# Mutating a nanobody against a Ruminococcus alpha/beta hydrolase

The nanobody covers a mixed surface of loops and helices on an alpha/beta hydrolase fold protein from an unclassified Ruminococcus. Part of that surface is nonpolar, part is rich in histidine, and charged side chains are scattered around both.

Target sequence: MKDGITKQYAVDEVKDTVKYMSNNADEYGIDSDNIFILGYSAGGYHAMAAALQLHKEGINVSGQILCYPFISDISEQYSELTDEQKKTIPPALFILAGDEPIGKGSPEYKSALDDNGIPTELITYDGALHGFIEENNPEYDKLHFHDSKSPEQEKMAGQTEDDIYAWIDKIIND

Starting nanobody (VHH): QVQLVETGGGLVQPGGSLRLSCTASGFTFEILFMTWYRQAPGKQRELVAVIYTPNDESNYTDSVRGRFTISRDNTKNMVYLQMNSLKPEDTAVYYCNVNDSPSWGQGTQVTVSS

This is the structural model for those sequences.
């Protein structure tokens, strides 16, 4: 099999998971009206691409939580939506780690969403290193991709998690 | 396993230039982006430059923007860092990565000293 679409394979896995959870919500006690996608770095790209492709299929998540996401061709994918679809993309929260270079791609995409009336927020944590959230999560203790573990980074990761939950509460109650 | 080999470091005076090279191998995944990190003495490793595939769009931390240029050769899985107008604050071990893999090379030492 020719596999020039490894990037799309990961996106398809996210899409399949959302469809499965939505279709089986009652079995798992899940509120299918409150599904959020969260992604870090390259996973942020997968989350954004999945949200856009599901939206084209008429399937919507309640929100996207995008931590220092790799943007790549997301703006192009967004531009391919109809005008009505552009205005109804799920809300997005952008979390940036200081001035690290991957996060610098987020403001342009955020601006495109803002221009179409999509609810978005962007929070930058000064002094945070790329990967600070997932690297300082006790459940991911064996992840050392970015060497961003420290007491200072852990404190900022905790503050970020609080901000994420507050944002989710806002979206659900809006 | 991803294998990363950095070269091109050295001792240079302030205002000087260096060109770092990195060869990436040992993987079968599609490259989405390539990066340069640096780790100064007593500090955590920080991301300083990224280049995205396929269009080579690039970004930098503010402290190196305008002085450093990241580039790549996709046919050889190589990434480069041209460093100009070097400052003592740029002294660090420099590391490359592809797709932020969990693997790291030995890095290459850059020392900027008068």

Residues are numbered sequentially along each chain, not by an antibody scheme. Every structure and outcome here is a computed prediction, with no experimental check.

At the start, the binder's F33, L47 and V50 cover the nonpolar patch formed by the target's A42, F70, P101 and I102. CDR1 also reaches the target's T6 and K7, while CDR3 lies by its H130, F145 and H146. Each variant is built on, and compared with, the baseline, meaning the leading design at that point.

## Variant 1: L32F + Y52F + S101G

Together, L32F + Y52F + S101G are predicted to weaken binding. In CDR1, L32 rests against the target's K7 and F70, but the bulkier phenylalanine finds no lasting contact. F52 in CDR2 still meets the target's F70, and position 101 in CDR3 still only grazes its F145. The binder's E30 also loses its hydrogen bond to the target's K7 backbone. Poor fit at 32 is a plausible cause, though the mutations are not tested separately. The baseline stays.

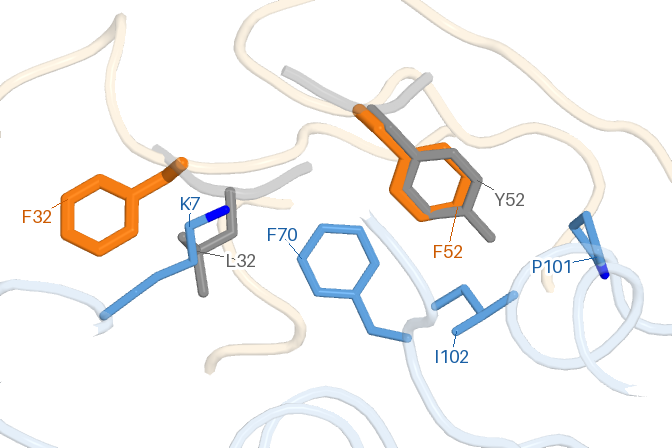
L32F and Y52F near the target's K7, F70, P101 and I102, with old side chains gray, new ones orange and target residues blue. Here and below, any dashes link polar atoms that lie close in one sampled model; some don't hold up in repeat predictions, and the text doesn't count them.

## Variant 2: S101Y

S101Y is predicted to be neutral. Serine and tyrosine both just brush the target's F145, so the aromatic ring adds no real packing. Elsewhere, the binder's L47 loses contact with the target's E100. The mutation is not kept.

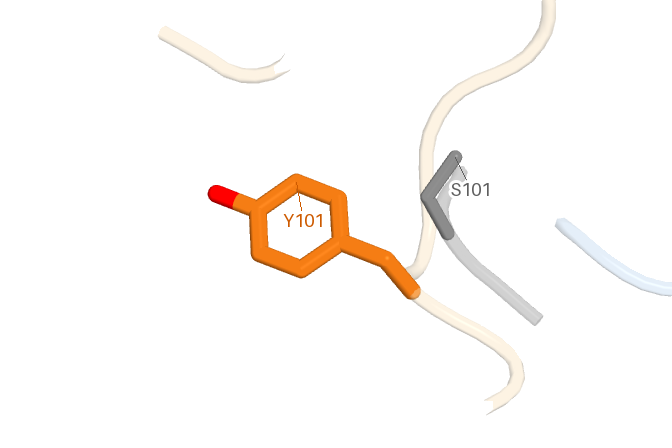
S101Y, with no target residue near enough to be drawn.

## Variant 3: Y52K

With Y52K, predicted affinity is lower. The tyrosine lies against the target's F70, whereas the lysine turns up beside its F145 and H146 and forms a salt bridge to its D147. The whole nanobody has docked differently, so this salt bridge is no addition to the original interface. A charged side chain may be a poor neighbor for F70. Y52 stays.

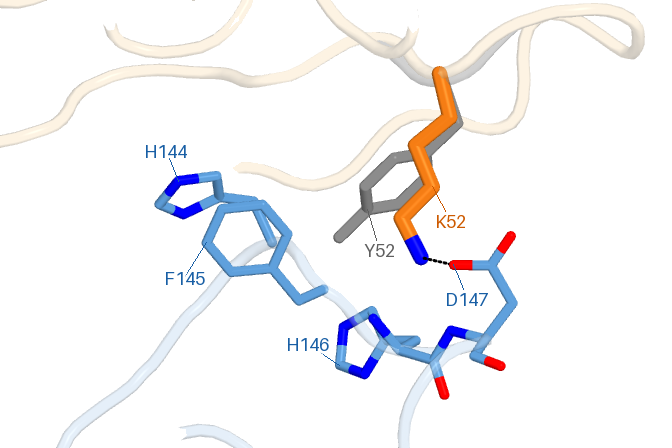
Y52K with the target's H144, F145, H146 and D147, the old binder overlaid on the new pose.

## Variant 4: V50I

V50I is predicted to weaken binding sharply. The valine, in CDR2, sits against the target's P101 and I102. Isoleucine is just one carbon larger, yet the variant cannot be placed reliably on the target, leaving no new contacts to read. The likely explanation is a snug site with little spare room. V50 stays.

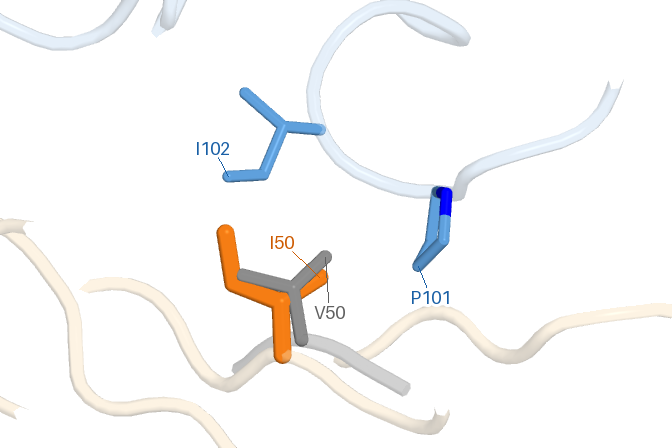
V50I beside the target's P101 and I102.

## Variant 5: E30F

E30F gives a predicted loss. The CDR1 glutamate contacts the target's T6 and K7 and hydrogen-bonds to the K7 backbone. Phenylalanine keeps only the contact with K7, and its ring cannot replace the hydrogen bond. This polar edge seems a poor place for a large hydrophobic group, and the mutation is dropped.

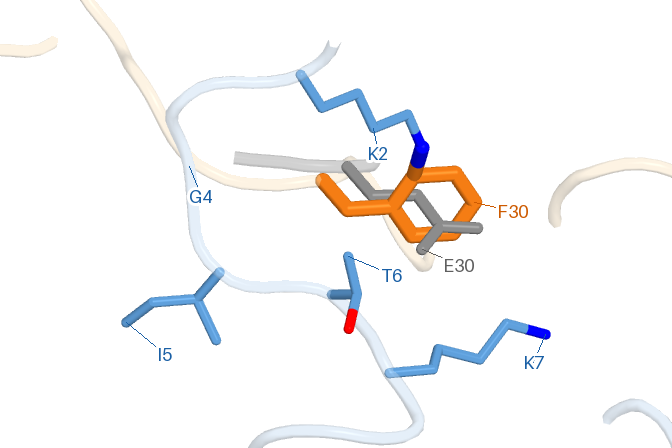
E30F with the target's K2, G4, I5, T6 and K7.

## Variant 6: N99E

N99E is predicted to strengthen binding. In CDR3, the asparagine has no consistent partner, while the longer glutamate reaches the target's A42. The binder's Y37 gains a hydrogen bond to the target's H146, and its D62 settles against the target's D99. In exchange, the binder's D100 loses its hydrogen bond to the target's H130, and L47 loses contact with the target's E100. Since alanine offers no charge to pair with, the benefit may come from extra reach or from this rearrangement. This variant becomes the baseline.

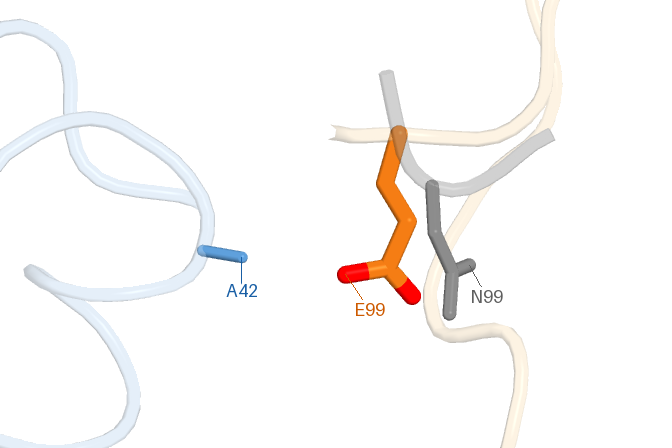
N99E next to the target's A42.

## Variant 7: F29W

Predicted affinity is essentially unchanged by F29W. The CDR1 phenylalanine makes no persistent contact with the target, and tryptophan only skims its G4 and I5. The larger ring appears to be tolerated without burying much surface. The baseline keeps F29.

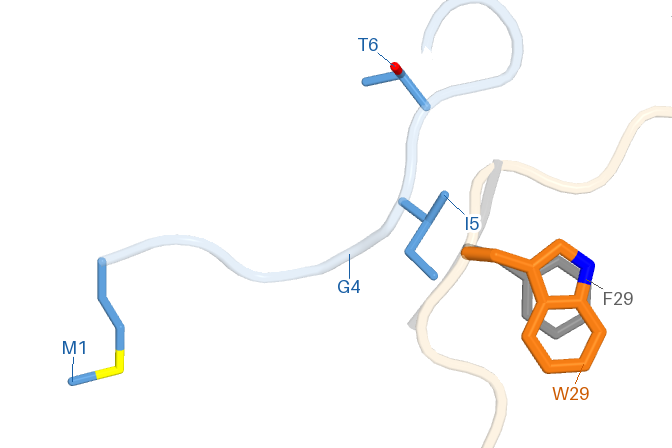
F29W near the target's M1, G4, I5 and T6.

## Variant 8: F33T + D100Y + P102H

The combination F33T + D100Y + P102H is predicted to be strongly deleterious. In the baseline, F33 of CDR1 spans the target's A42, F70 and I102. In CDR3, D100 lightly touches the target's S41, A42, F145 and H146, and P102 leans on its F145. The variant has no dependable docking position. Removing a central ring could explain that, as could crowding CDR3 with two new ones, and the effects cannot be separated. None is kept.

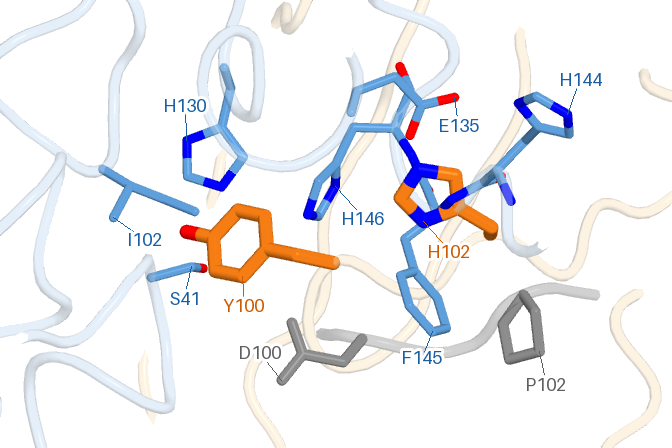
D100Y and P102H, with the variant overlaid on the earlier design's pose, by the target's S41, I102, H130, E135, H144, F145 and H146.

## Variant 9: F29W + E30S + P54G

F29W + E30S + P54G brings a predicted gain. W29, like the phenylalanine, has no stable target contact. S30 still meets the target's T6 but gives up the glutamate's contact and hydrogen bond with K7. In CDR2, glycine loses the proline's faint touch on the target's S72.

These contacts do not explain the gain, although a smaller residue at 30 or a more flexible CDR2 might let the loops settle better. F29W alone is predicted to be neutral on the same baseline, which points to the other two mutations or to the combination. All three enter the new baseline.

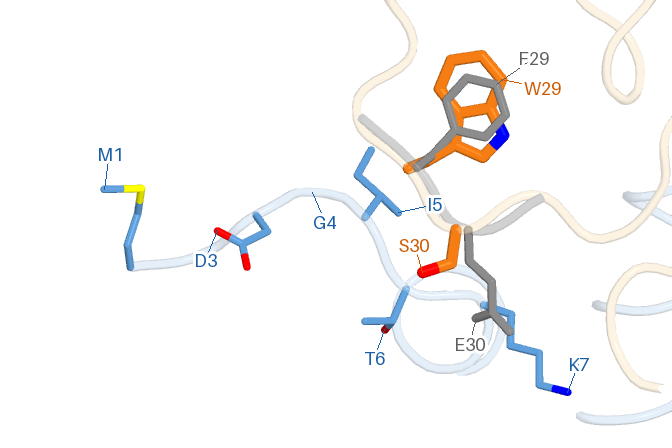
E30S and F29W alongside the target's M1, D3, G4, I5, T6 and K7.

## Variant 10: D100L

D100L is predicted to be harmful. In the current baseline, the aspartate hydrogen-bonds to the target's S41 and H146 and nestles against its F145 and H146. Leucine is similar in size and shape but cannot make those bonds, and it retains only a slight touch on F145. The binder's Y37 gains packing against H146, apparently too little to compensate. D100 stays.

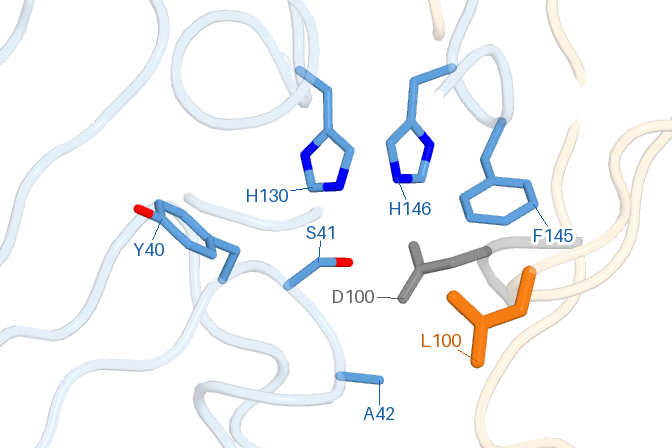
D100L among the target's Y40, S41, A42, H130, F145 and H146.

## Variant 11: L32I + V50L + S101R

Predicted affinity is far lower with L32I + V50L + S101R. By now L32 fits against the target's K7, A42, Y45 and F70, while V50 covers its P101 and I102 and S101 is at the fringe of its F145. No trustworthy complex emerges for the variant. V50L adds a carbon just as V50I does, so it is a reasonable suspect, but altered branching at 32 or the charge at 101 could also matter. The baseline is unchanged.

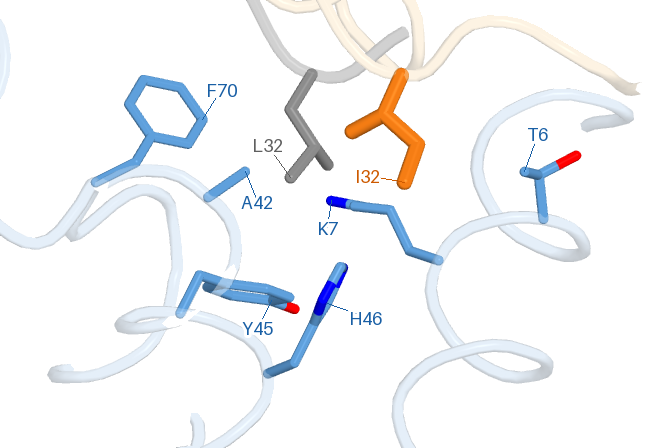
L32I with the target's T6, K7, A42, Y45, H46 and F70.

## Variant 12: D100I

D100I produces a large predicted loss. Like leucine, isoleucine forfeits the hydrogen bonds to the target's S41 and H146 and only grazes its F145. The binder's L32 also loses contact with the target's Y45. Both substitutions suggest that this site needs a polar group, and isoleucine's branching next to the backbone may additionally strain CDR3. The aspartate is retained.

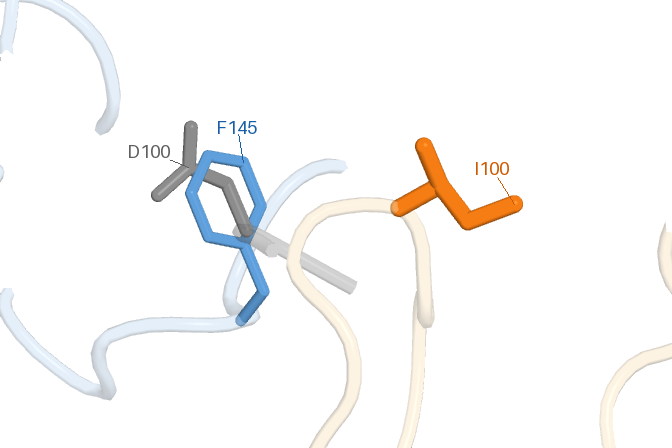
D100I near the target's F145, with the old binder overlaid on the new pose.

## Variant 13: N59D

N59D is predicted to be deleterious. Either side chain at this CDR2 position lies against the target's P101 and K104, and the binder's E99 regains contact with the target's A42, so the contacts give no clear reason. Aspartate forms no salt bridge with K104, and it may pay a cost for shedding water next to the proline. N59 stays.

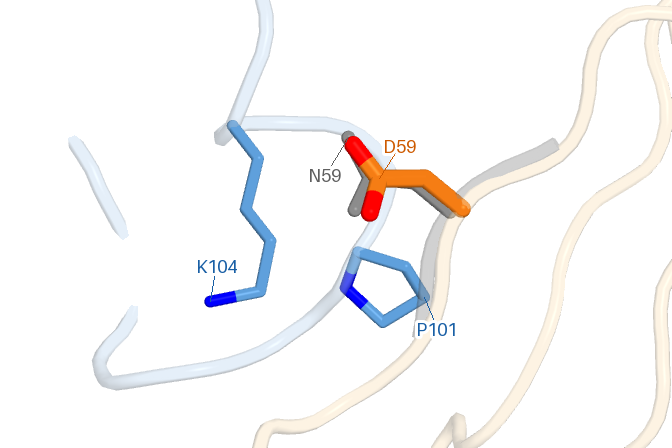
N59D beside the target's P101 and K104.

## Variant 14: S101Y

On this baseline, S101Y is predicted to weaken binding greatly. Both side chains again make only glancing contact with the target's F145, which does not account for the drop. The same mutation is predicted to be harmless in variant 2, but the binder has since acquired F29W + E30S + P54G + N99E. Its effect therefore seems to depend on the surrounding sequence. S101 stays.

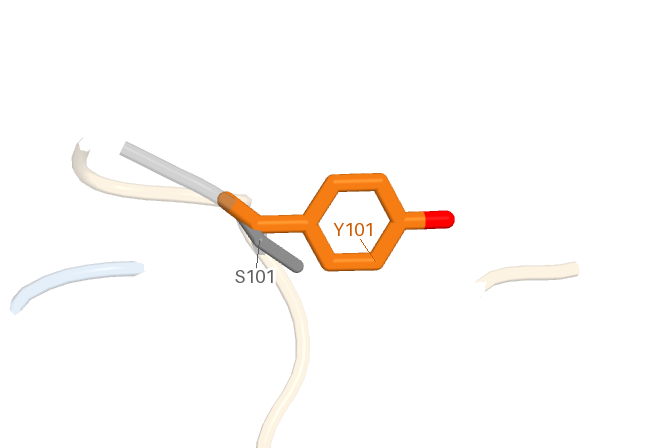
S101Y, with no target residue within drawing range.

## Variant 15: Y52G

Y52G is predicted to be beneficial. Glycine keeps just a trace of the tyrosine's contact with the target's F70, but its neighbors make up for that. The binder's V50 now reaches F70, and its E57 meets and hydrogen-bonds to the target's S72. Removing the ring probably lets CDR2 sit closer, something the long lysine and the phenylalanine tried earlier would not allow. This variant becomes the baseline.

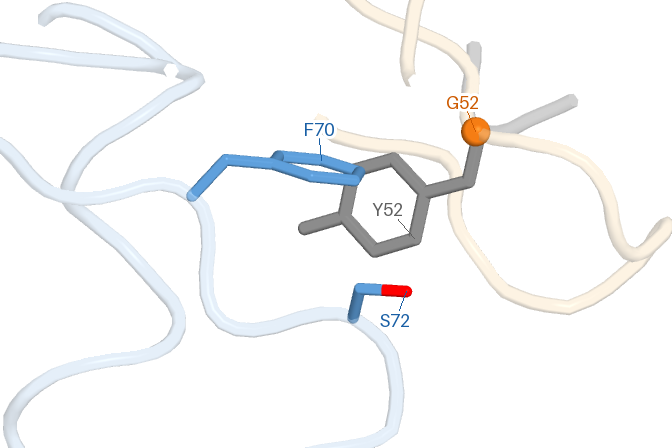
Y52G with the target's F70 and S72.

## Variant 16: F33I + E57R + S101T

F33I + E57R + S101T is predicted to be very harmful. I33 keeps the target's A42 and F70 but no longer reaches its I102. R57 trades the hydrogen bond to the target's S72 for contact with D73 and a salt bridge to E76, while still touching S72. T101, like serine, only brushes the target's F145. In CDR1, S30 loses the target's T6 and L32 loses its K7. The new salt bridge seems unable to offset these losses, though no single mutation can be blamed. All three are dropped.

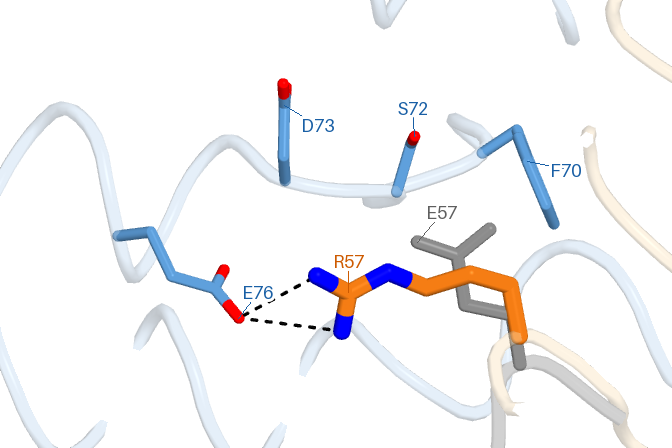
E57R near the target's F70, S72, D73 and E76.

## The resulting design

The best design is variant 15, carrying F29W + E30S + Y52G + P54G + N99E. Its predicted affinity is far higher than that of the starting nanobody, and its interface is modelled with confidence.

Final sequence: QVQLVETGGGLVQPGGSLRLSCTASGFTWSILFMTWYRQAPGKQRELVAVIGTGNDESNYTDSVRGRFTISRDNTKNMVYLQMNSLKPEDTAVYYCNVEDSPSWGQGTQVTVSS

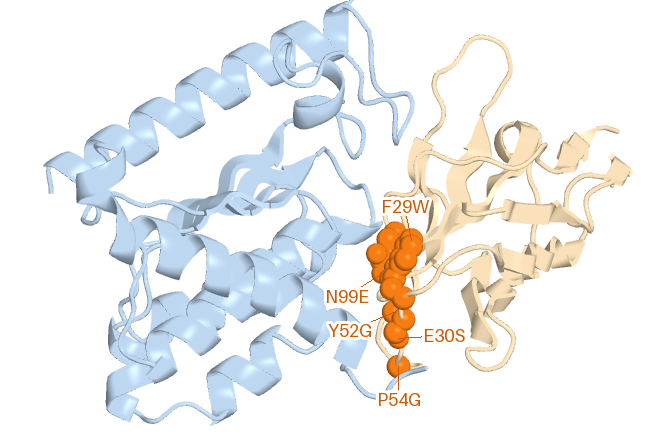
The whole final complex, with the target pale blue, the binder pale orange and side chains that differ from the start as orange spheres.

## What this target wants from a binder

The predictions favor a closely fitted nonpolar core. The binder's L32, F33, L47 and V50 together cover the target's A42, Y45, F70, P101 and I102. Valine is preferred at 50, where one extra carbon brings a large predicted loss. Leucine at 32 and phenylalanine at 33 look worth keeping, although they are only changed alongside other positions.

Around that core, the predictions favor specific polar groups: aspartate at binder position 100 for the target's S41 and H146, E57 for its S72, and neutral asparagine at 59. Glutamate is favored over asparagine at 99, even though its contact with the target's A42 does not persist. The framework also takes part, though it is never mutated here. Its Y37 hydrogen-bonds to the target's H146 and Q44 to the target's K149 backbone and S150, while R45 and D62 form salt bridges with the target's D147 and K104, respectively.

Less bulk is favored at binder position 52, where glycine appears to let neighboring residues reach the target. Serine at 30 and glycine at 54 are supported only as part of a combination. The predictions argue against an aliphatic side chain at 100, a larger one at 50, phenylalanine at 30, lysine at 52, aspartate at 59 and, in the improved sequence, tyrosine at 101.